# An antibody Fv against a flatworm glutaredoxin

The target is mitochondrial glutaredoxin-2 from Macrostomum lignano: TKFLCSQKIATMASGDTRNWIEEKIASNKVMMFSKSSCPFCTMAKKALDSCGIAYTVEEIEKRKDCSNIQDTLCSMTKSRTVPQVFINGKYIGGGTETKALADQGKLKALVNG

The starting Fv is: VH: QVQLVQSGAEVKKPGASVKVSCKASGYTFTRYAIHWVRQAPGQGLEWMGWIRPINGRTNFAQIFQGRVTLTRDTSISTAYMDLNRLKSDDTAVYYCARMRGEMGGPLSYAMDVWGAGTTVTVSS VL: DIQMTQSPSSLSASVGDRVTITCQASQDIIKFLNWYQQQPGKAPKLLIYDATSLETGVPSRFSGSGSGTDFTFTISSLQPEDIGTYYCQQSLAGRTFGGGTKLEIK

This is the structural model for those sequences.
């Protein structure tokens, strides 16, 4: 497995993209970056829905800057995949991790936290 | 070096208000939340709340809701804690502490860098 | 609210001893548990986060273990500079500290 998150500081995703991501995760108690046809993205959505948790989704697959968003997320979270779920500005993981927290009955507590 | 520098000791009468400042240096202020924690003499630690400087969003311990206000000034990298309607049992050392991990990093609510504390004495 | 019960409230040990402090949560907090040291007259210092993870710059003689409701903090070989009060803190729902364990050197 190759790490795709290595970036030169000069080629770090534009300050605009990082600022945009930071604004999204700061402005939304629960924020998800997603691709609409991704099964793990569906898993994360179902987990949040099952807990009655409101969340904001940015579907990125049709965006011109999709790859740049994924590169920037990778530099922040060490993962380039989707979904990426954030609670109160902090990364909790993808679909599997979100479902695990929901199954444990702890997801709502973290959101309120 | 990362540090949080707090304002000096305060002596207040019951019913007054106090404002404690916490100036950050050595890191990007808007990327980390700031906790406030107090410690009464001879007692343990009591969490009061946190503020996210990028947008001013806050979260408070229930017992402090309505009495504490958390604000910040991003132009001078400073967080503030205001506590009103002071009572003698508010006498404590008040700490600011940085929430571990940048915005977007792995979820953690631990407190990795602490200020030295501000003693607030409330006496009649 | 999630209550944190920390034991013992105080203990005295000799340099080189293994020291164990426990913390029990009133409900399952998974691994959302942190440990702090507060030396006399100083601010608290983070030692262990997420139950088991050692904070940068903290000596390897400190360790944490446990999940769910029962957590243990261990100093494998006590040093003179380890004097102070140790606090656990849950971070699942709010931030509740244990009552503290005052550690003294014989």
């Amino acid at each position: 497995t190759k790490f795709l998150c290595s970036q030169k500081i000069a080629t770090m995703a534009s300050g605009d993209t990082r600022n945009w991501i930071e604004e999204k995760i700061a402005s939304n108690k629960v924020m998800m970056f997603s691709k609409s046809s991704c099964p793990f993205c569906t898993m994360a959505k179902k987990a949040l829905d099952s807990c009655g948790i409101a969340y904001t989704v940015e579907e990125i697959e049709k965006r011109k800057d999709c790859s740049n968003i994924q590169d920037t997320l990778c530099s922040m979270t060490k993962s380039r995949t989707v979904p990426q779920v954030f609670i109160n500005g902090k990364y909790i993981g993808g679909g599997t991790e979100t479902k695990a927290l929901a199954d444990q009955g702890k997801l709502k507590a973290l959101v309120n936290g | 070096q990362v540090q949080l520098v707090q304002s000096g000791a305060e002596v207040k009468k019951p019913g007054a208000s106090v404002k404690v400042s916490c100036k950050a240096s050595g890191y990007t202020f808007t990327r980390y939340a700031i906790h406030w924690v107090r410690q009464a003499p001879g007692q343990g630690l009591e969490w009061m709340g946190w503020i996210r400087p990028i947008n001013g969003r806050t979260n408070f311990a229930q017992i402090f809701q309505g009495r504490v206000t958390l604000t910040r000034d991003t132009s001078i990298s400073t967080a503030y804690m205001d506590l009103n309607r002071l009572k003698s049992d508010d006498t404590a050392v008040y700490y600011c502490a940085r929430m571990r991990g940048e915005m977007g990093g792995p979820l953690s609510y631990a407190m990795d860098v602490w200020g030295a504390g501000t003693t607030v004495t409330v006496s009649s | 609210d999630i209550q944190m019960t920390q034991s013992p409230s105080s203990l005295s040990a000799s340099v080189g001893d293994r020291v164990t402090i426990t913390c029990q949560a009133s409900q399952d907090i998974i691994k959302f548990l942190n440990w702090y040291q507060q030396q006399p007259g100083k601010a608290p210092k983070l030692l262990i986060y997420d139950a088991t993870s050692l904070e940068t710059g903290v000596p390897s003689r400190f360790s944490g273990s446990g999940s769910g409701t029962d957590f243990t903090f261990t100093i494998s070989s006590l040093q003179p500079e380890d004097i102070g009060t140790y606090y656990c803190q849950q971070s699942l729902a709010g931030r509740t500290f244990g009552g503290g364990t005052k550690l003294e050197i014989k």

The site spans the target's helical residues Arg18 to Ser27, the strand around Tyr91, and the C-terminal stretch from Gln104 to Gly113. Heavy CDR-H3 lies along the strand, while the light chain faces the C-terminal helix. Numbering is sequential along each chain; residues marked heavy or light are the antibody's, and all others are the target's.

Every structure here is a prediction, and every outcome comes from scoring those predictions rather than from measurement. Each mutant is compared with its parent, the best design so far.

## The rim and the strand

Heavy Arg31→Lys/heavy Arg52→Lys/light Asp28→Gly is far inferior by the score. Heavy Lys31 keeps the salt bridge to Glu22 but stops packing on Arg18, and heavy Lys52 loses the hydrogen bond to the Asn88 backbone. Light Gly28 keeps only its backbone bond to Lys106. Preserving charge is apparently not enough, though the three effects cannot be separated.

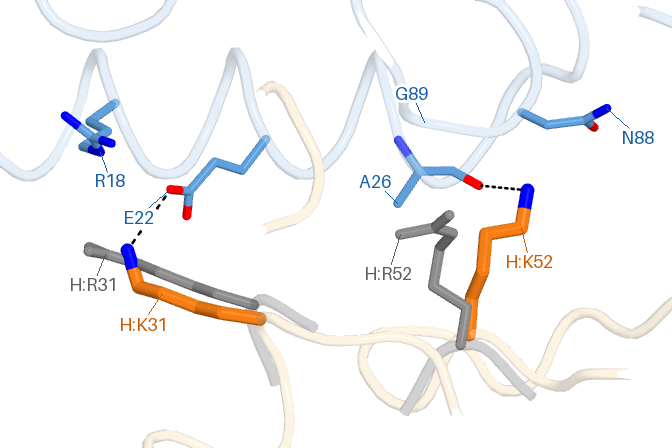
Heavy Arg52→Lys and Arg31→Lys near Arg18, Glu22 and Asn88, with old side chains gray, new ones orange and target residues blue. Only one of the repeated predictions is pictured each time, with dashes for its possible hydrogen bonds; only those that persist from model to model count as bonds in the text.

Heavy Gly104→Asn/Gly105→Asn/Leu107→Ser is much less likely to bind, by the model, which cannot place it reliably. In the parent, these three positions make backbone-to-backbone hydrogen bonds with Gly89 and Tyr91, and heavy Leu107 packs against Lys90, Ile92 and Leu110. Replacing the glycines may obstruct that close approach, while serine gives up hydrophobic surface.

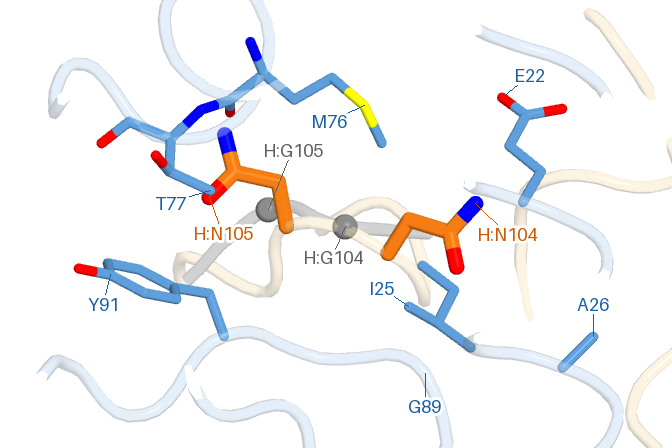
Heavy Gly104→Asn and Gly105→Asn, overlaid on the parent's pose beside Gly89 and Tyr91.

Heavy Arg57→Tyr/heavy Arg100→Asn/light Phe32→Leu scores level with the parent, which stays. Heavy Tyr57 trades a hydrogen bond to Ser27 for packing, and light Leu32 only grazes Leu110. Heavy Asn100 still bonds to Lys90, as one might expect of a contact made through the backbone.

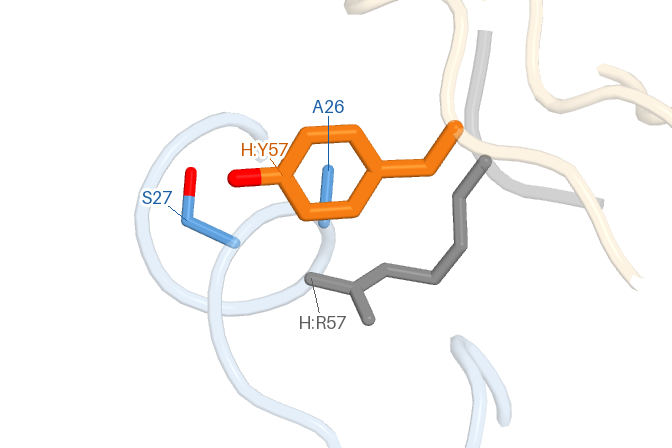
Heavy Arg57→Tyr beside Ala26 and Ser27.

## The CDR-H3 side chains

Heavy Met103→Leu is superior by the score and becomes the parent. Both side chains pack against Glu22, Ile25, Ala26 and Gly89, so the contacts alone do not explain the gain. The branched, less flexible leucine may fit this largely nonpolar patch better.

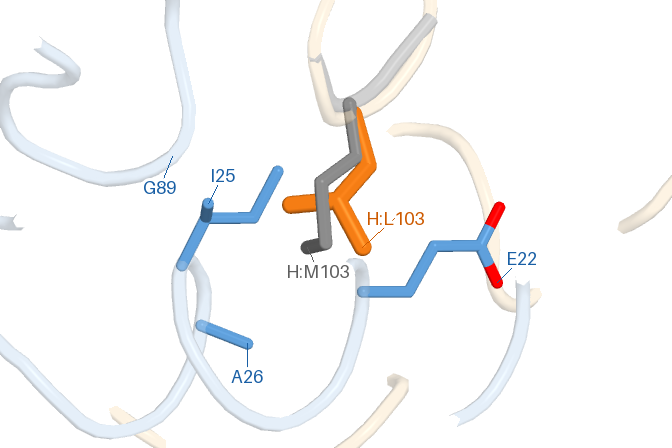
Heavy Met103→Leu among Glu22, Ile25, Ala26 and Gly89.

Heavy Leu107→Ile leaves the score essentially unchanged and is not kept. Isoleucine preserves the backbone bond to Tyr91 and the packing on Lys90 and Ile92, losing Leu110 at no evident cost.

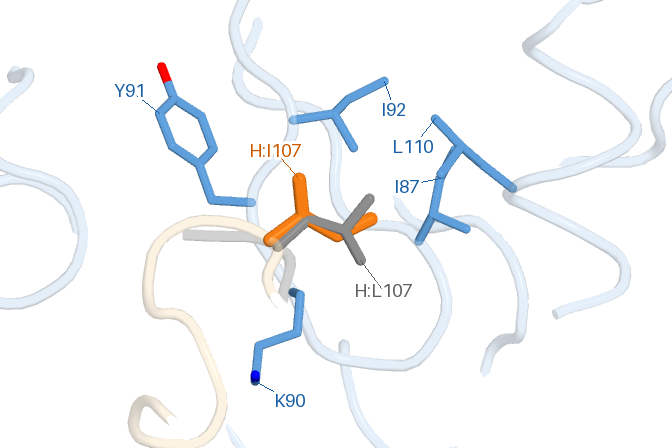
Heavy Leu107→Ile near Lys90, Tyr91, Ile92 and Leu110.

By the model, heavy Glu102→Pro/Leu103→Phe/Ser108→Asn is far less likely to bind, and no dependable complex emerges. Proline cannot make the parent's salt bridge to Arg18, and phenylalanine may be too bulky for the Ile25 patch. Heavy Ser108 bonded to Lys90 through its backbone, so the effect of asparagine is harder to guess.

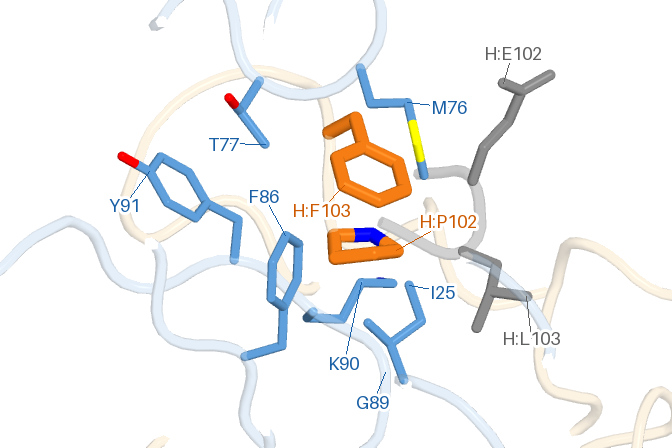
Heavy Leu103→Phe and Glu102→Pro, overlaid on the parent's pose near Ile25, Met76 and Gly89.

## The C-terminal helix

Heavy Leu107→Ile/light Ile30→Leu/light Gly94→Lys is superior by the score, and all three carry forward. Heavy Ile107 and light Leu30 reproduce their predecessors' contacts. Light Lys94 bonds to the Asn112 backbone and packs on Gly113, which glycine only brushed. Since the heavy substitution was neutral alone, the gain probably comes from the light chain, perhaps because lysine suits the exposed carbonyls at a helix end.

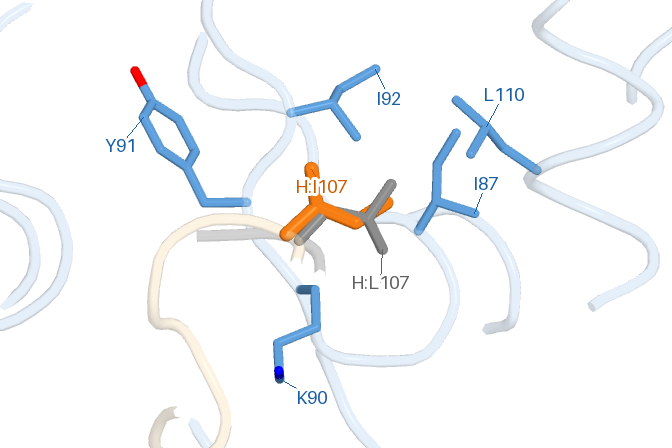
Heavy Leu107→Ile with Ile87, Lys90, Tyr91, Ile92 and Leu110.

Heavy Tyr109→Leu/light Ala93→Asp is more likely to bind, by the model, and is the next parent. Heavy position 109 has only glancing contacts before and after. Light Asp93 packs on Ala109 and Asn112 and hydrogen-bonds to the latter, where alanine scarcely reached the target. That polar contact is a plausible source of the gain, although neither substitution is tested alone.

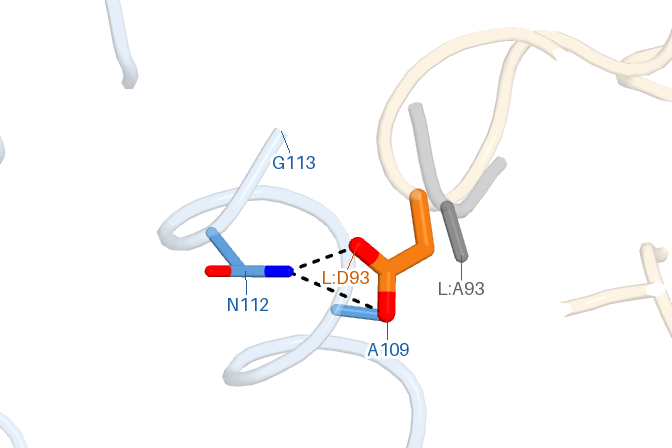
Light Ala93→Asp beside Ala109, Asn112 and Gly113.

## Around Ala26 and Lys90

The score rates heavy Asn55→Gly/heavy Met99→Lys/light Leu30→Val far inferior. Heavy Gly55 gives up both packing and a hydrogen bond at Ala26, although heavy Arg52 takes up similar contacts. Heavy Lys99 puts a positive charge close to Lys90, and the shorter light Val30 keeps Lys106 but loses Gln104. Repulsion and lost contact may both contribute.

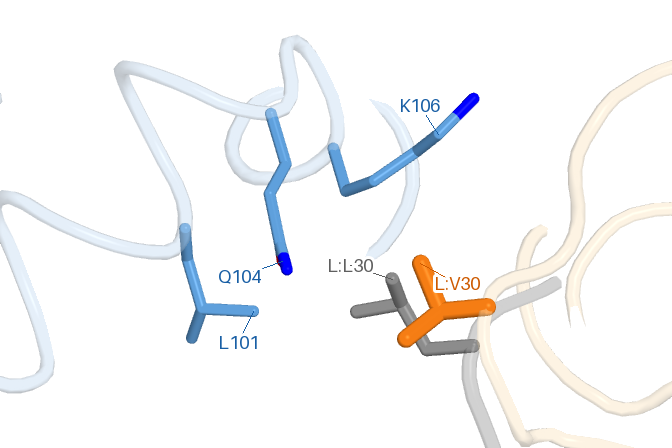
Light Leu30→Val near Leu101, Gln104 and Lys106.

Heavy Leu103→Lys/light Arg95→Glu is much less likely to bind, by the model, and finds no convincing orientation. Lysine brings a charge to the patch where leucine packed, which nearby Glu22 may be unable to offset. Glutamate cannot donate the hydrogen bond that light Arg95 made to the Gly113 backbone. Either could be responsible.

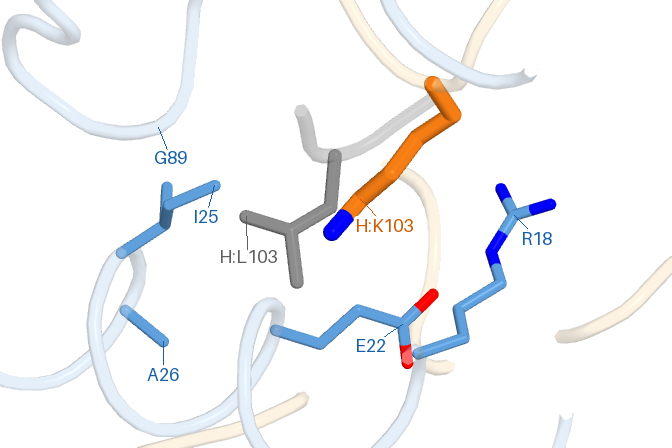
Heavy Leu103→Lys, overlaid on the parent's pose among Glu22, Ile25, Ala26 and Gly89.

Heavy Arg52→Phe/heavy Glu102→Pro/light Asp93→Ser is inferior by the score. Heavy Phe52 packs on Ala26 and Asn88 but drops the hydrogen bond to Asn88. Heavy Pro102 exchanges the Arg18 salt bridge for packing on Met76, and light Ser93 loses the bond to Asn112. The Fv shifts on the target, suggesting that these polar contacts help set its position.

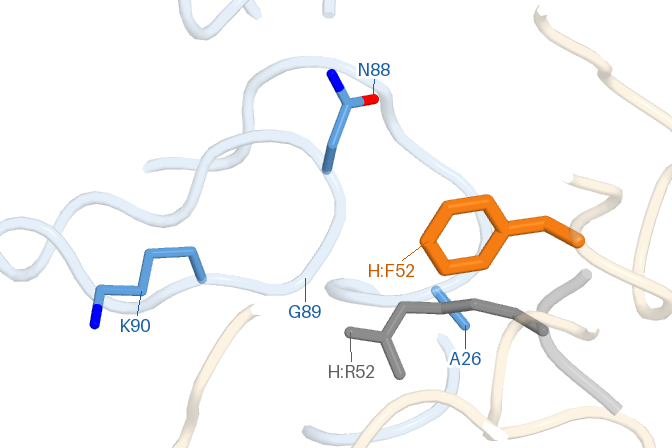
Heavy Arg52→Phe near Ala26, Asn88 and Lys90.

## The CDR-H3 backbone and its neighbours

With heavy Asn55→Ser/Gly101→Ala/Gly105→Pro, binding is far less likely by the model, and the placement is uncertain. In the parent, heavy Asn55 holds Ala26, heavy Gly101 lies lightly against Lys90, and heavy Gly105 pairs with the Tyr91 backbone. Proline is a natural suspect, since it restricts the loop and has no amide hydrogen, but it is not isolated here.

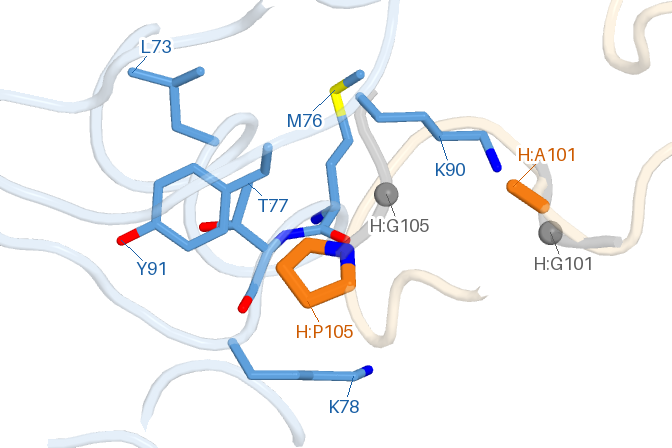
Heavy Gly105→Pro and Gly101→Ala, overlaid on the parent's pose near Thr77, Lys90 and Tyr91.

Heavy Leu103→Met/Ile107→His/Ser108→Trp proves far inferior by the score. Methionine keeps the same partners but reverses an earlier gain. Heavy His107 makes no persistent contact, losing both the Lys90 packing and the Tyr91 backbone bond. Heavy Trp108 packs along Asn88 to Lys90 in place of a backbone bond to Lys90, so its bulk may be prying the loop from the strand.

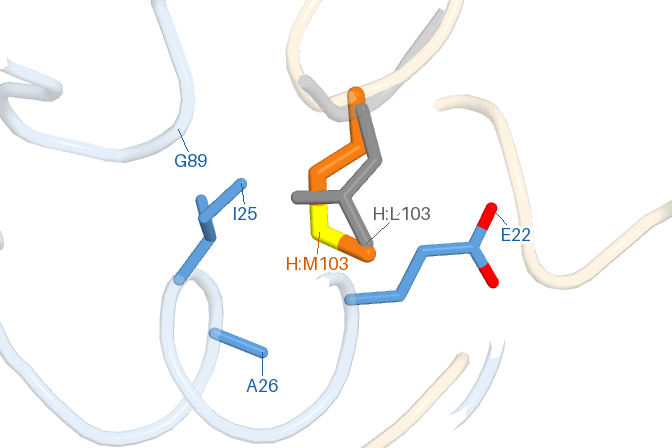
Heavy Leu103→Met against Glu22, Ile25, Ala26 and Gly89.

Heavy Gly104→Leu/light Leu30→Tyr/light Phe32→Tyr is likewise much less likely to bind, by the model, with no trustworthy structure to inspect. The light substitutions enlarge side chains that packed on Gln104, Lys106 and Leu110. Heavy Gly104 paired with Gly89, and both mutants that replace it fare badly, consistent with little room there, though each carries other changes.

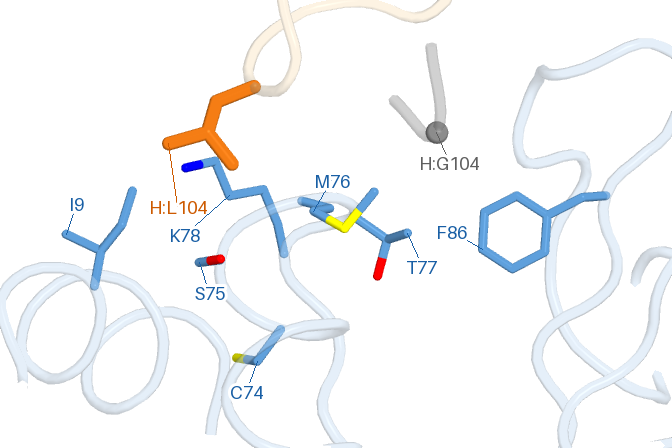
Heavy Gly104→Leu, overlaid on the parent's pose near Met76, Thr77 and Phe86.

## The two ends of the site

Heavy Glu102→Phe is far inferior by the score. The ring packs on Glu22, Ile25 and Met76, but the Arg18 salt bridge disappears, the Fv shifts, and heavy Arg31 leaves Arg18 as well. This single substitution suggests that the acid is worth more than added hydrophobic contact, in keeping with both proline mutants at this position.

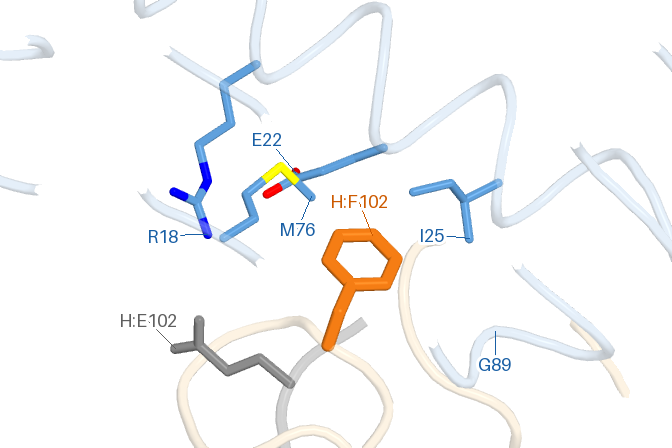
Heavy Glu102→Phe near Arg18, Glu22, Ile25 and Met76.

Light Lys94→Arg is about as likely to bind as its parent, by the model, and lysine stays. The bond to the Asn112 backbone gives way to a backbone-to-backbone bond with Gly113. Either long basic side chain seems acceptable here.

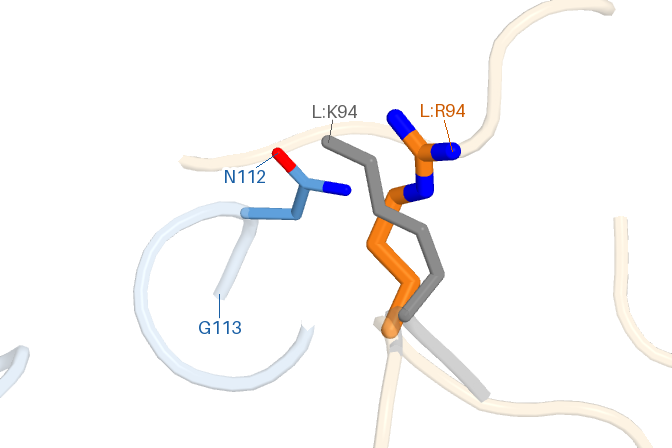
Light Lys94→Arg beside Asn112 and Gly113.

## What the site asks for

The best design carries heavy Met103→Leu/Leu107→Ile/Tyr109→Leu and light Ile30→Leu/Ala93→Asp/Gly94→Lys. It is far superior to the start by the score, and its interface is predicted with confidence.

Its sequence is: VH: QVQLVQSGAEVKKPGASVKVSCKASGYTFTRYAIHWVRQAPGQGLEWMGWIRPINGRTNFAQIFQGRVTLTRDTSISTAYMDLNRLKSDDTAVYYCARMRGELGGPISLAMDVWGAGTTVTVSS VL: DIQMTQSPSSLSASVGDRVTITCQASQDILKFLNWYQQQPGKAPKLLIYDATSLETGVPSRFSGSGSGTDFTFTISSLQPEDIGTYYCQQSLDKRTFGGGTKLEIK

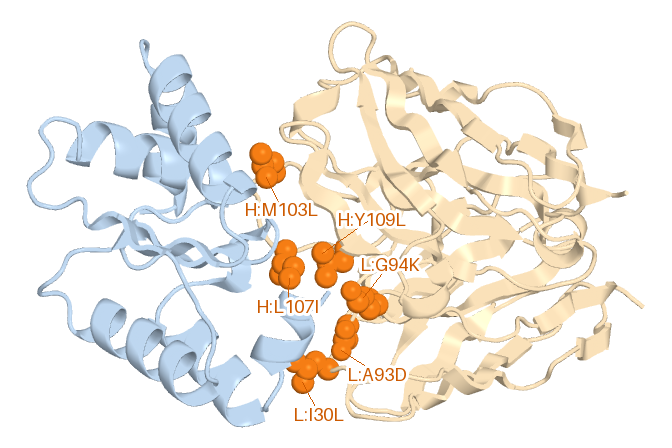
The whole final complex, with the target pale blue, the Fv pale orange and side chains that differ from the start as orange spheres.

The predictions favor a CDR-H3 that pairs its backbone with Gly89 and Tyr91, with glycines at heavy 104 and 105 and leucine or isoleucine at heavy 107. The best-isolated preferences are glutamate at heavy 102, opposite Arg18, and leucine at heavy 103, on the Ile25 and Ala26 patch.

On evidence mostly from combined substitutions, they also favor hydrogen-bond donors around the rim: heavy Arg52 toward Asn88, heavy Asn55 toward Ala26 and light Arg95 toward Gly113. The C-terminal helix appears to suit leucine at light 30, aspartate at light 93 and lysine or arginine at light 94.

The designs predicted to fare worst suggest avoiding bulk or proline where the loop meets the strand, charge at heavy 103, added positive charge beside Lys90, and any trade of the Arg18 salt bridge for hydrophobic packing.